# Nanobody design against a spider metalloendopeptidase

The target is a metalloendopeptidase from Araneoidea spiders, possibly a single domain of the full protein.

Target sequence: MALPSRVTSENEAAEKKGEDDEADEKNDAWEIRYEIDPILDFKRRHLENAMDEIEKYSRIQFLPRTTQRCYLNITKDDGCYFNSGDNCFQIISLGVGCRDFGTILHELLHVFGFEHEHNRPDRDEHLVIHWENIEEEHKIQFEKLETSKYLWNDFPIDYESIMIYDSYSFSKNDLMTIERKNGGELVRNNKLSEIDKEKLRKL

Starting nanobody: QVQLQESGGGLVQPGGSLRLSCAASGSISKILNMGWYRQAPGKQRELVAAISVVGSTSYADSVKGRFTISRDNAKNTVYLQMNSLKPEDTAVYYCTARSLFNFQDYWGQGTQVTVSS

Predicted complex (target, then binder):
């Protein structure tokens, strides 16, 4: 079973874009320069399709890097993760087992401050975390975000979000680590939810 | 580097009002969150209010209903309207901002707010 994406190491980190009548907003796009490690060229179309999906619902533009010092490096390392580095260098790892469209979407959204639903400041109102089933070194992956640093306090928890972890994420003993408070298993999603799209439109 | 410049602090009587402003400048990408913390003498620094790039707000319980945070994204400026001020609001108020690319927190130098008869 592939490991789910990790929260960034920094605690401290659509409708169509052309339909907006305000010219200033059309000129205020988030430009992300990226490089794709050649070892991932066989997945370039999946990567580009995920980027296109995000662009469809946002003011974000993904452009291949040429000489920019600030860019997103999409590479092969161990596991699926996003890391913000020092300054403006960012990394997405797409290791073995984490190169499907949904995982790529998930990691790309971290670039824009999307966080896992189980890390929401209000998550304990909605979810149960089974700490006893989580290996000690992975418990940090379940820490709540501070309300002051969370972008989406006005949005409800979204069980359909691409940012949902499944109920067995980081399990040391094949028992649930997360479940809905009134029962029910969380399952991994593989497309943007309607709320994910609304969040993108507000960026 | 991002620099944060606070203004609007001062001395005010209980029940009065002040408006703090903080503008971010320098080499900045998108600012995700802006906000205000305060520190009274002998106390730990505490959150007062924060506002995200999408307009989502949070407030400390002690200031809800009295303080209002707002921001102007085009100017990278955050405002704190402080009404019905009490002596316990006396503190140095610090502006903060968190940028997109490195998720780094930036802090201003602070502005003194004193609520006294």
């Amino acid at each position: 079973m592939a490991l789910p994406s990790r929260v960034t190491s920094e605690n401290e980190a659509a409708e169509k874009k052309g339909e907006d009548d305000e010219a200033d907003e059309k000129n205020d796009a988030w430009e992300i320069r990226y490089e794709i490690d050649p070892i991932l060229d066989f997945k370039r179309r999946h990567l580009e399709n995920a980027m296109d999906e995000i662009e469809k619902y946002s003011r974000i533009q993904f452009l291949p890097r040429t000489t920019q010092r600030c860019y997103l490096n999409i590479t092969k390392d161990d596991g699926c993760y996003f890391n913000s580095g020092d300054n403006c260098f960012q990394i997405i790892s797409l290791g073995v087992g984490c190169r499907d469209f949904g995982t790529i979407l998930h990691e790309l959204l971290h670039v824009f401050g999307f966080e896992h639903e189980h890390n929401r400041p209000d998550r304990d109102e909605h979810l149960v975390i089974h700490w006893e089933n989580i290996e000690e070194e992975h418990k940090i992956q379940f820490e709540k975000l501070e309300t002051s640093k969370y972008l989406w306090n006005d949005f409800p928890i979204d069980y359909e979000s691409i940012m949902i972890y499944d109920s067995y994420s980081f399990s040391k003993n094949d028992l649930m680590t997360i479940e809905r408070k009134n029962g029910g298993e969380l399952v991994r999603n593989n497309k943007l939810s309607e709320i994910d799209k609304e969040k993108l439109r507000k960026l | 580097q991002v620099q944060l410049q606070e203004s609007g602090g001062g001395l005010v009587q209980p029940g009065g009002s002040l408006r703090l402003s903080c503008a971010a400048s320098g080499s900045i990408s998108k600012i995700l969150n802006m906000g205000w913390y305060r520190q009274a003498p002998g106390k730990q620094r505490e959150l007062v209010a924060a506002i995200s790039v999408v307009g989502s707000t949070s407030y400390a319980d002690s200031v809800k209903g009295r303080f209002t945070i707002s921001r102007d994204n085009a100017k990278n400026t955050v405002y704190l309207q402080m009404n019905s001020l009490k002596p316990e609001d006396t503190a140095v108020y610090y502006c903060t901002a968190r940028s997109l690319f490195n998720f780094q927190d930036y802090w201003g130098q602070g502005t003194q707010v004193t609520v006294s008869s």

The site includes the target's T147–D154 loop, strand residues such as W30 and Q90, and helical residues H110–F112 and K202. The binder is a 117-residue nanobody, and both chains are numbered sequentially, without an antibody scheme. All structures and binding effects here are computed predictions, and none has been measured. Each trial makes one edit to the working design, the best sequence so far.

## 1. L32V

Binder L32, in CDR1, rests against target L151. The L32V variant is predicted to bind more weakly than the starting design, which remains the working design. Valine still touches L151, but its shorter side chain probably fills the space less well.

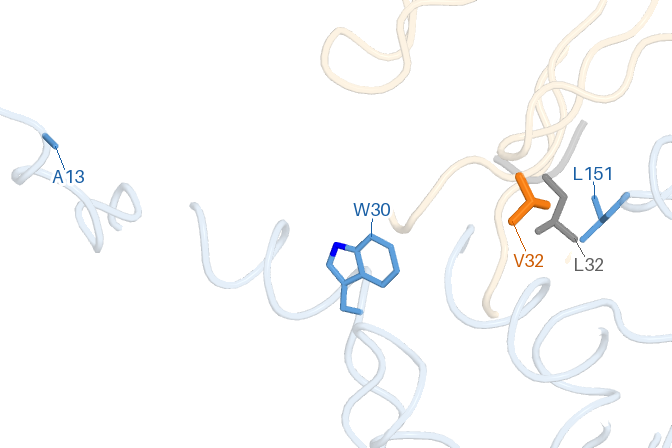
L32V near target W30 and L151, with the old side chain gray, the new one orange and target residues blue. Here and below, any dashes link polar atoms that lie close in one sampled model; the description keeps to bonds found in a majority of the models.

## 2. L32E

The same leucine, beside target L151, becomes glutamate. Affinity will probably fall sharply, and the edit is dropped. No reliable bound arrangement emerges, plausibly because burying a charge against a hydrophobic surface is costly.

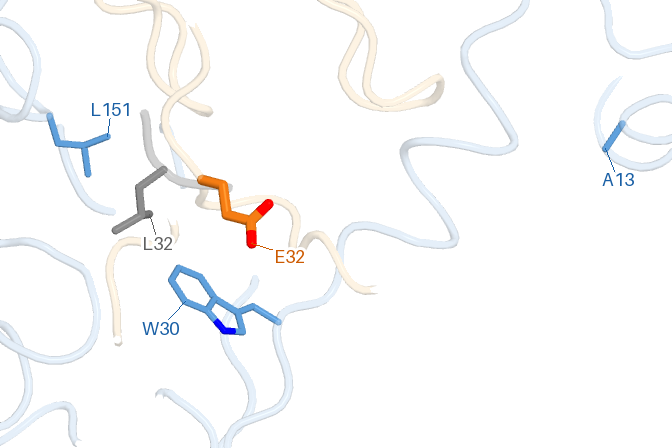
L32E with target A13, W30 and L151.

## 3. N102K

Binder N102, in CDR3, touches target N87. Our model suggests that N102K has little effect on recognition, so asparagine stays. Lysine finds no lasting partner on the target, which implies that the N87 contact contributes little.

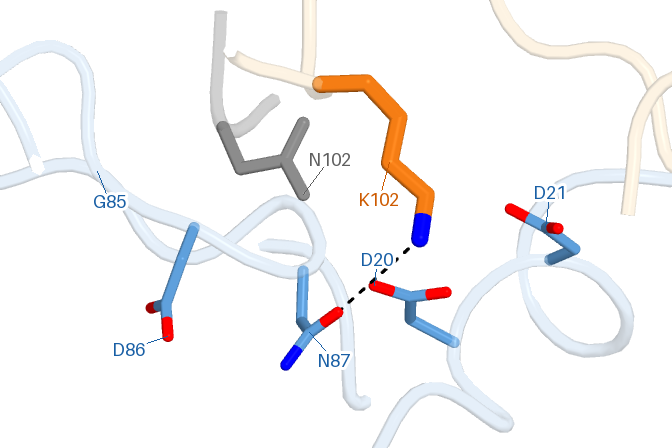
N102K near target G85, D86 and N87.

## 4. K30P

Binder K30, in CDR1, lies against target W30. The K30P variant is a stronger predicted binder and becomes the working design. Proline keeps the tryptophan contact while the nanobody repositions, losing the hydrogen bond from its framework Y37 to target S148. The proline ring may stack well on the indole and stiffen CDR1.

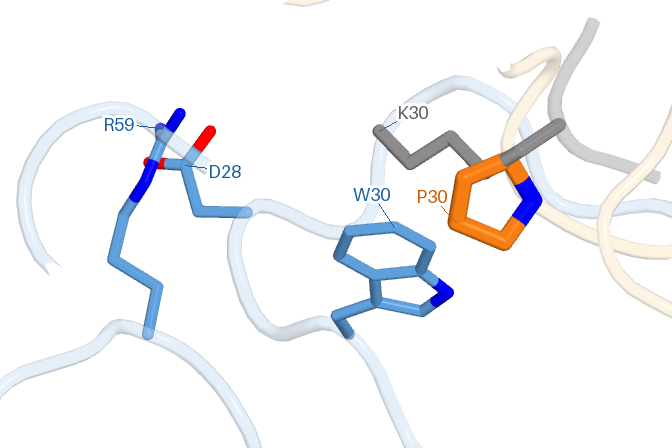
K30P with target D28, W30 and R59.

## 5. S56L

Binder S56, in CDR2, hydrogen-bonds to the backbone of target N153 and D154. With S56L, expected affinity drops steeply, and serine is retained. The model cannot place this variant with confidence. Leucine has no hydroxyl for those bonds and probably crowds the loop.

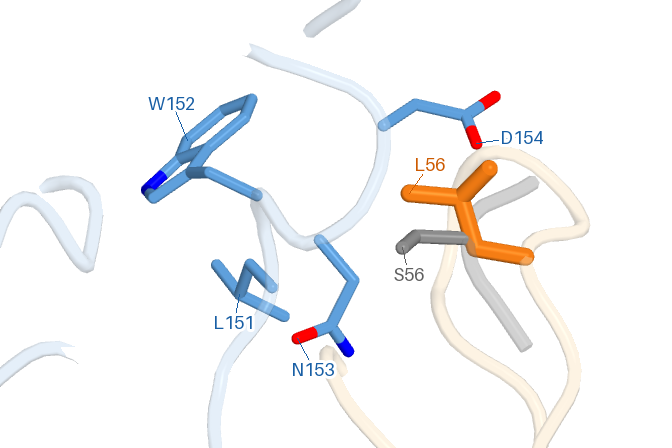
S56L beside target L151–D154.

## 6. S56N

Asparagine now replaces the serine that bonds to the backbone of target N153 and D154. The model suggests that S56N severely hinders recognition, and it is discarded. No dependable complex is found. Asparagine can form hydrogen bonds, so polarity alone seems insufficient without serine's size and geometry.

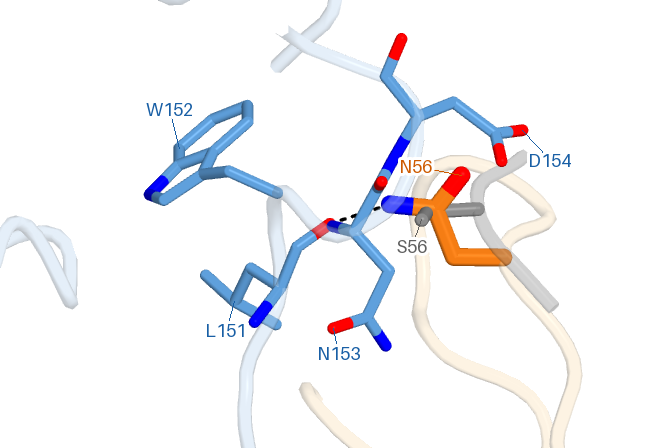
S56N beside target L151–D154.

## 7. N33I

Binder N33, in CDR1, hydrogen-bonds to the backbone of target S148 and touches K149. The N33I variant is predicted to bind more strongly and joins K30P in the working design. Isoleucine gives up that bond but contacts target K149 and L151, and as the binder resettles, its S58 gains a hydrogen bond to target T147. Nonpolar contact with the leucine and the lysine's hydrocarbon stem likely helps repay the loss.

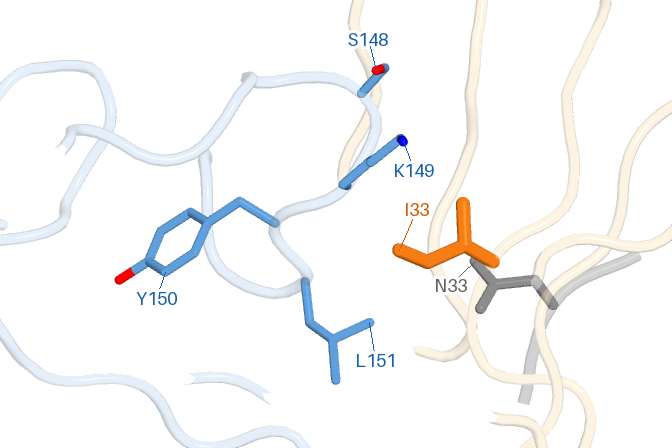
N33I against target S148–L151.

## 8. S56V

Binder S56, which sits against target N153 and D154 and bonds to their backbone, becomes valine. Affinity will probably decrease greatly, so the working design is unchanged. The variant has no trustworthy placement. Even this modest side chain adds a branch and removes the hydroxyl, and either change could be responsible.

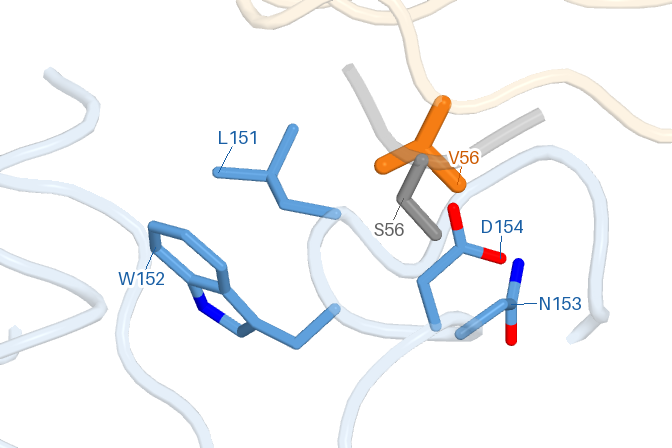
S56V beside target L151–D154.

## 9. F101L

Binder F101, in CDR3, contacts target I32, C88 and Q90. Our model suggests that F101L hinders recognition, and phenylalanine stays. Leucine reaches only C88, although the binder moves and its F103 picks up target F82. In this arrangement, the larger ring probably covers the patch better.

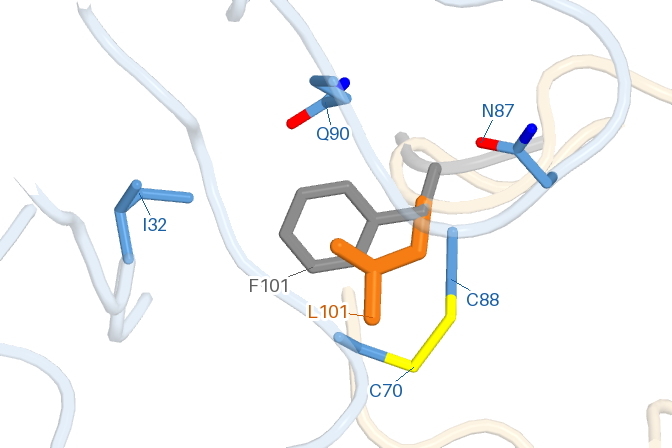
F101L with target I32, C88 and Q90.

## 10. L32F

Binder L32, which now leans on target W30, becomes phenylalanine. The L32F variant is a weaker predicted binder than the working design and is set aside. The ring touches target W30, F112, G113 and L151, and the nanobody shifts. The wider contact does not explain the loss, though the extra bulk may disturb the fit nearby.

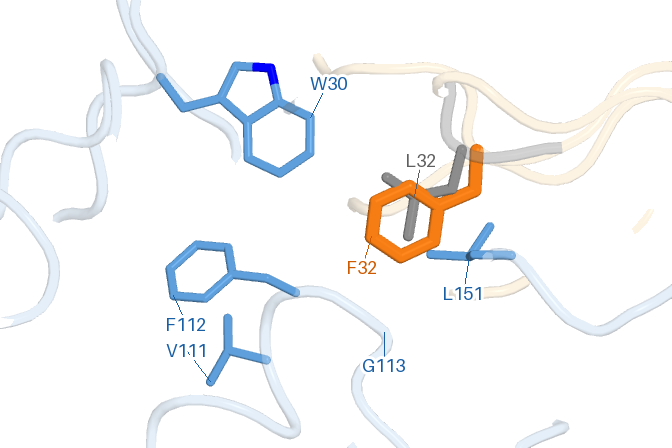
L32F among target W30, F112, G113 and L151.

## 11. L32I

Isoleucine replaces the same leucine next to target W30. Affinity is expected to decrease, so leucine remains. Isoleucine touches target W30 and L151, but the binder moves, bringing its R98 against target K149 and breaking the bond from its S58 to target T147. Since the two side chains are isomers, shape is the likely issue.

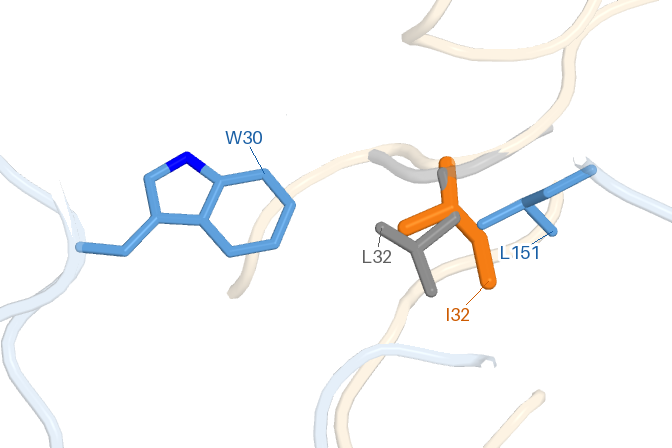
L32I with target W30 and L151.

## 12. F103R

Binder F103, in CDR3, touches target T8 and S84. The model suggests that F103R enhances recognition, and the working design now carries it alongside K30P and N33I. Arginine hydrogen-bonds to the backbone of target H110 and V111, and the accompanying movement brings binder R98 against target K149. The long side chain probably reaches backbone carbonyls to which phenylalanine cannot donate a bond.

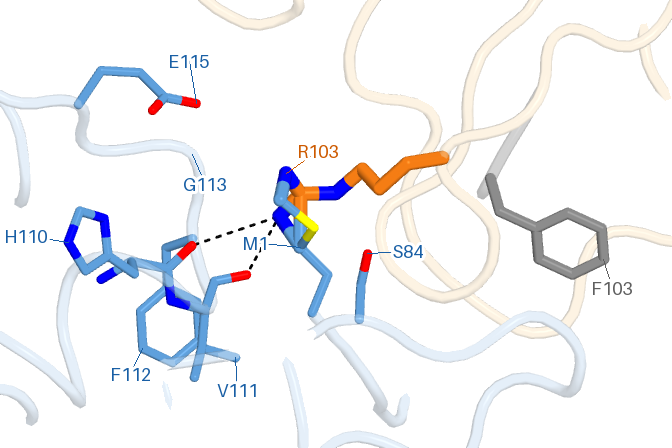
F103R near target S84, H110, V111 and F112.

## 13. S56R

Binder S56, now bonded to the backbone of target L151, N153 and D154, becomes arginine. The S56R variant is predicted to be a much weaker binder and is not kept. Its position on the target is unresolved. Arginine offers hydrogen-bond donors but is probably far too large here.

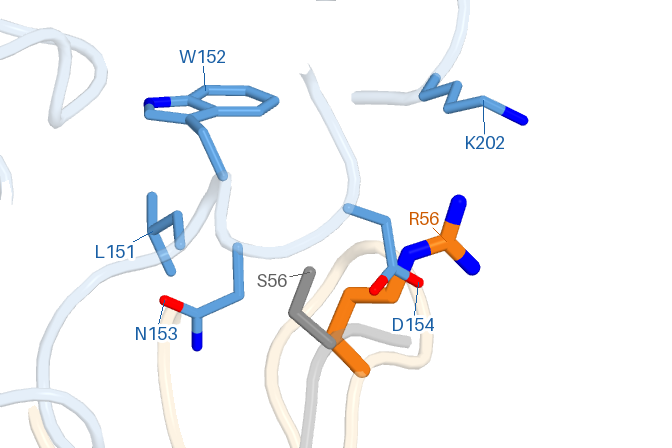
S56R with target L151–D154 and K202.

## 14. F101L

This edit is repeated on the updated working design, where binder F101 contacts target C70 and C88. Affinity will probably stay about level, and phenylalanine is retained. Leucine again touches only C88. The contrast with trial 9 suggests that the ring matters less after F103R, when it already lacks the contacts with target I32 and Q90.

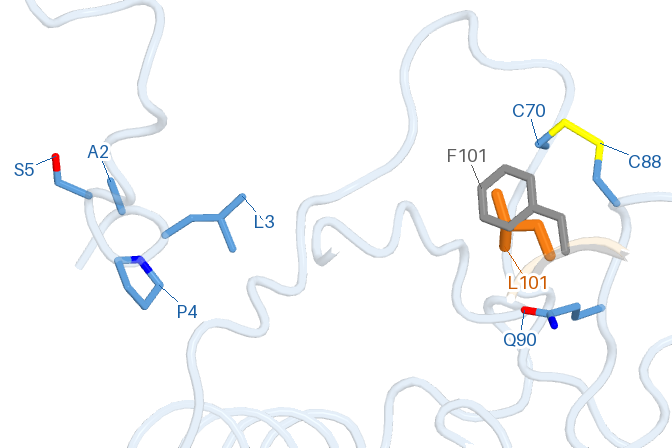
F101L near target C70, C88 and Q90.

## 15. V54L

Binder V54, in CDR2, nestles against target W152, K202 and L203. Our model suggests that V54L greatly hinders recognition, so valine stays. Leucine loses L203, and the binder shifts. Although its F101 gains target I32, its S52 and S56 lose their bonds to the backbone of target L151, and its V53 leaves target W30. Leucine's branch, farther from the main chain, may push CDR2 out of place.

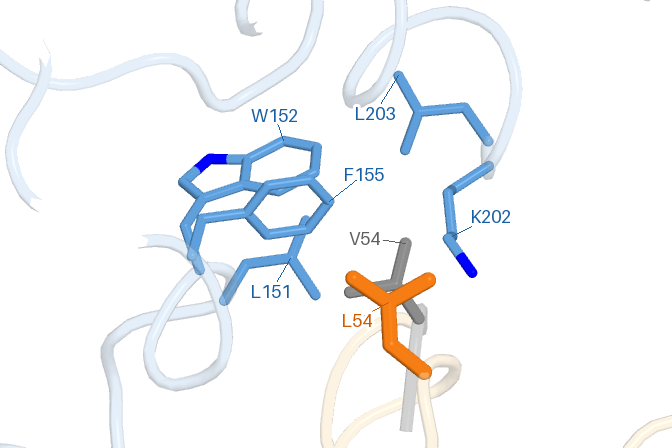
V54L with target W152, K202 and L203.

## 16. F101R

Binder F101, against target C70 and C88, becomes arginine. The F101R variant is a roughly equivalent binder by prediction and is not adopted. Arginine keeps both contacts and bonds to the backbone of target E31, while a shift brings binder R103 to target S84. These additions bring no clear gain, so the position appears tolerant in this background.

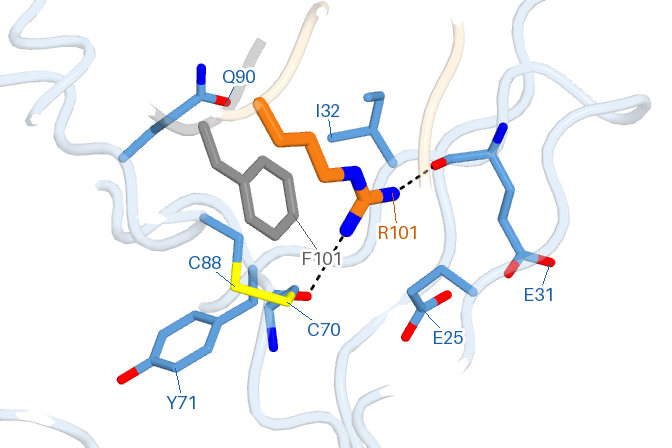
F101R with target E31, C70 and C88.

## 17. L32N

Binder L32, in contact with target W30 and L151, becomes asparagine. Affinity will probably fall steeply, and the edit is rejected. Asparagine keeps only L151. As the binder moves, its V53 leaves target W30, its S58 loses the bond to target T147, and the backbone bond to target Q90 passes from binder L100 to F101. Binder F101 and N102 gain target W30 and N87 respectively, which apparently cannot offset a polar group in a hydrophobic spot.

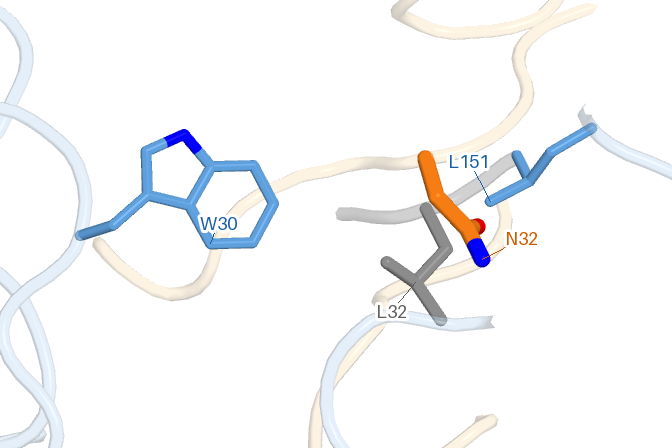
L32N with target W30 and L151.

## 18. V54I

Isoleucine replaces binder V54 beside target W152, K202 and L203. The model suggests that V54I leaves recognition essentially unchanged, and valine is kept. Isoleucine holds those contacts and adds target F155, but binder S56 loses its bonds to the backbone of target L151 and D154, so gain and loss may cancel. Sharing valine's beta-branching could explain why it fares better than leucine.

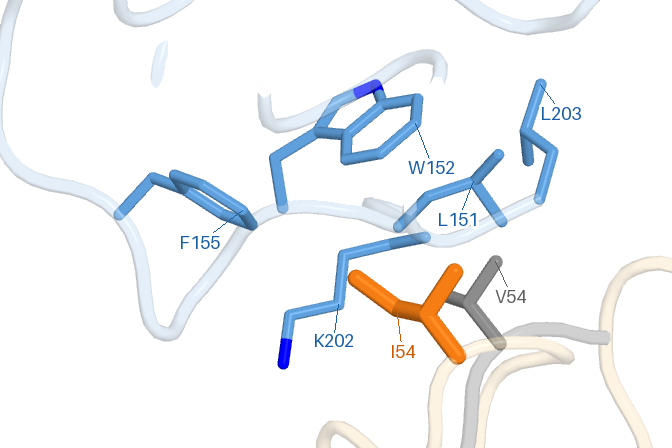
V54I with target W152, F155, K202 and L203.

## The resulting design

The best design overall carries K30P, N33I and F103R. It is predicted to bind far better than the starting nanobody, and its interface is modelled with confidence.

Final nanobody: QVQLQESGGGLVQPGGSLRLSCAASGSISPILIMGWYRQAPGKQRELVAAISVVGSTSYADSVKGRFTISRDNAKNTVYLQMNSLKPEDTAVYYCTARSLFNRQDYWGQGTQVTVSS

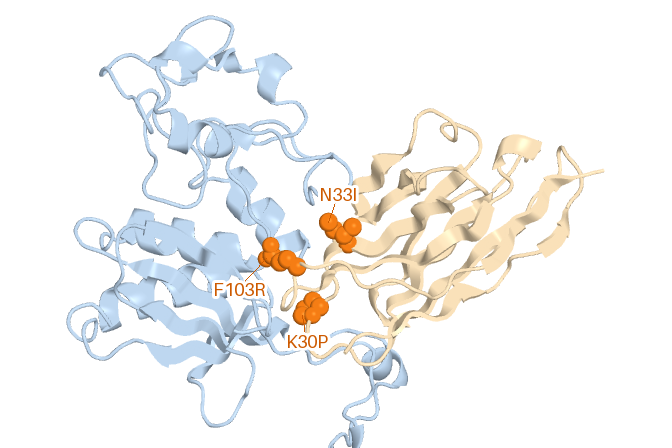
The whole final complex, with the target pale blue, the binder pale orange and side chains that differ from the start as orange spheres.

## What this target wants

The predictions favor a close CDR2 fit along the target's T147–D154 loop. Binder S52 and S56 bond to its backbone, and S58 bonds to T147. Position 56 appears to need a small hydroxyl side chain, since leucine, asparagine, valine and arginine all bring large predicted losses. Binder position 54 suits a beta-branched hydrophobic residue, valine or isoleucine, against target W152, K202 and L203, and leucine is best avoided there.

In CDR1, the predictions favor nonpolar residues: proline at 30 against target W30, leucine at 32 against W30 and L151, and isoleucine at 33 against K149 and L151. At position 32, other hydrophobic shapes fare worse, and the polar and charged residues tried fare far worse.

In CDR3, they favor arginine at 103, bonding to the backbone of target H110 and V111. With it present, position 101 tolerates leucine or arginine, and the single edit at 102 also changes little. Extra contacts alone are a poor guide, especially when they come at the expense of the hydrogen bonds made by CDR2.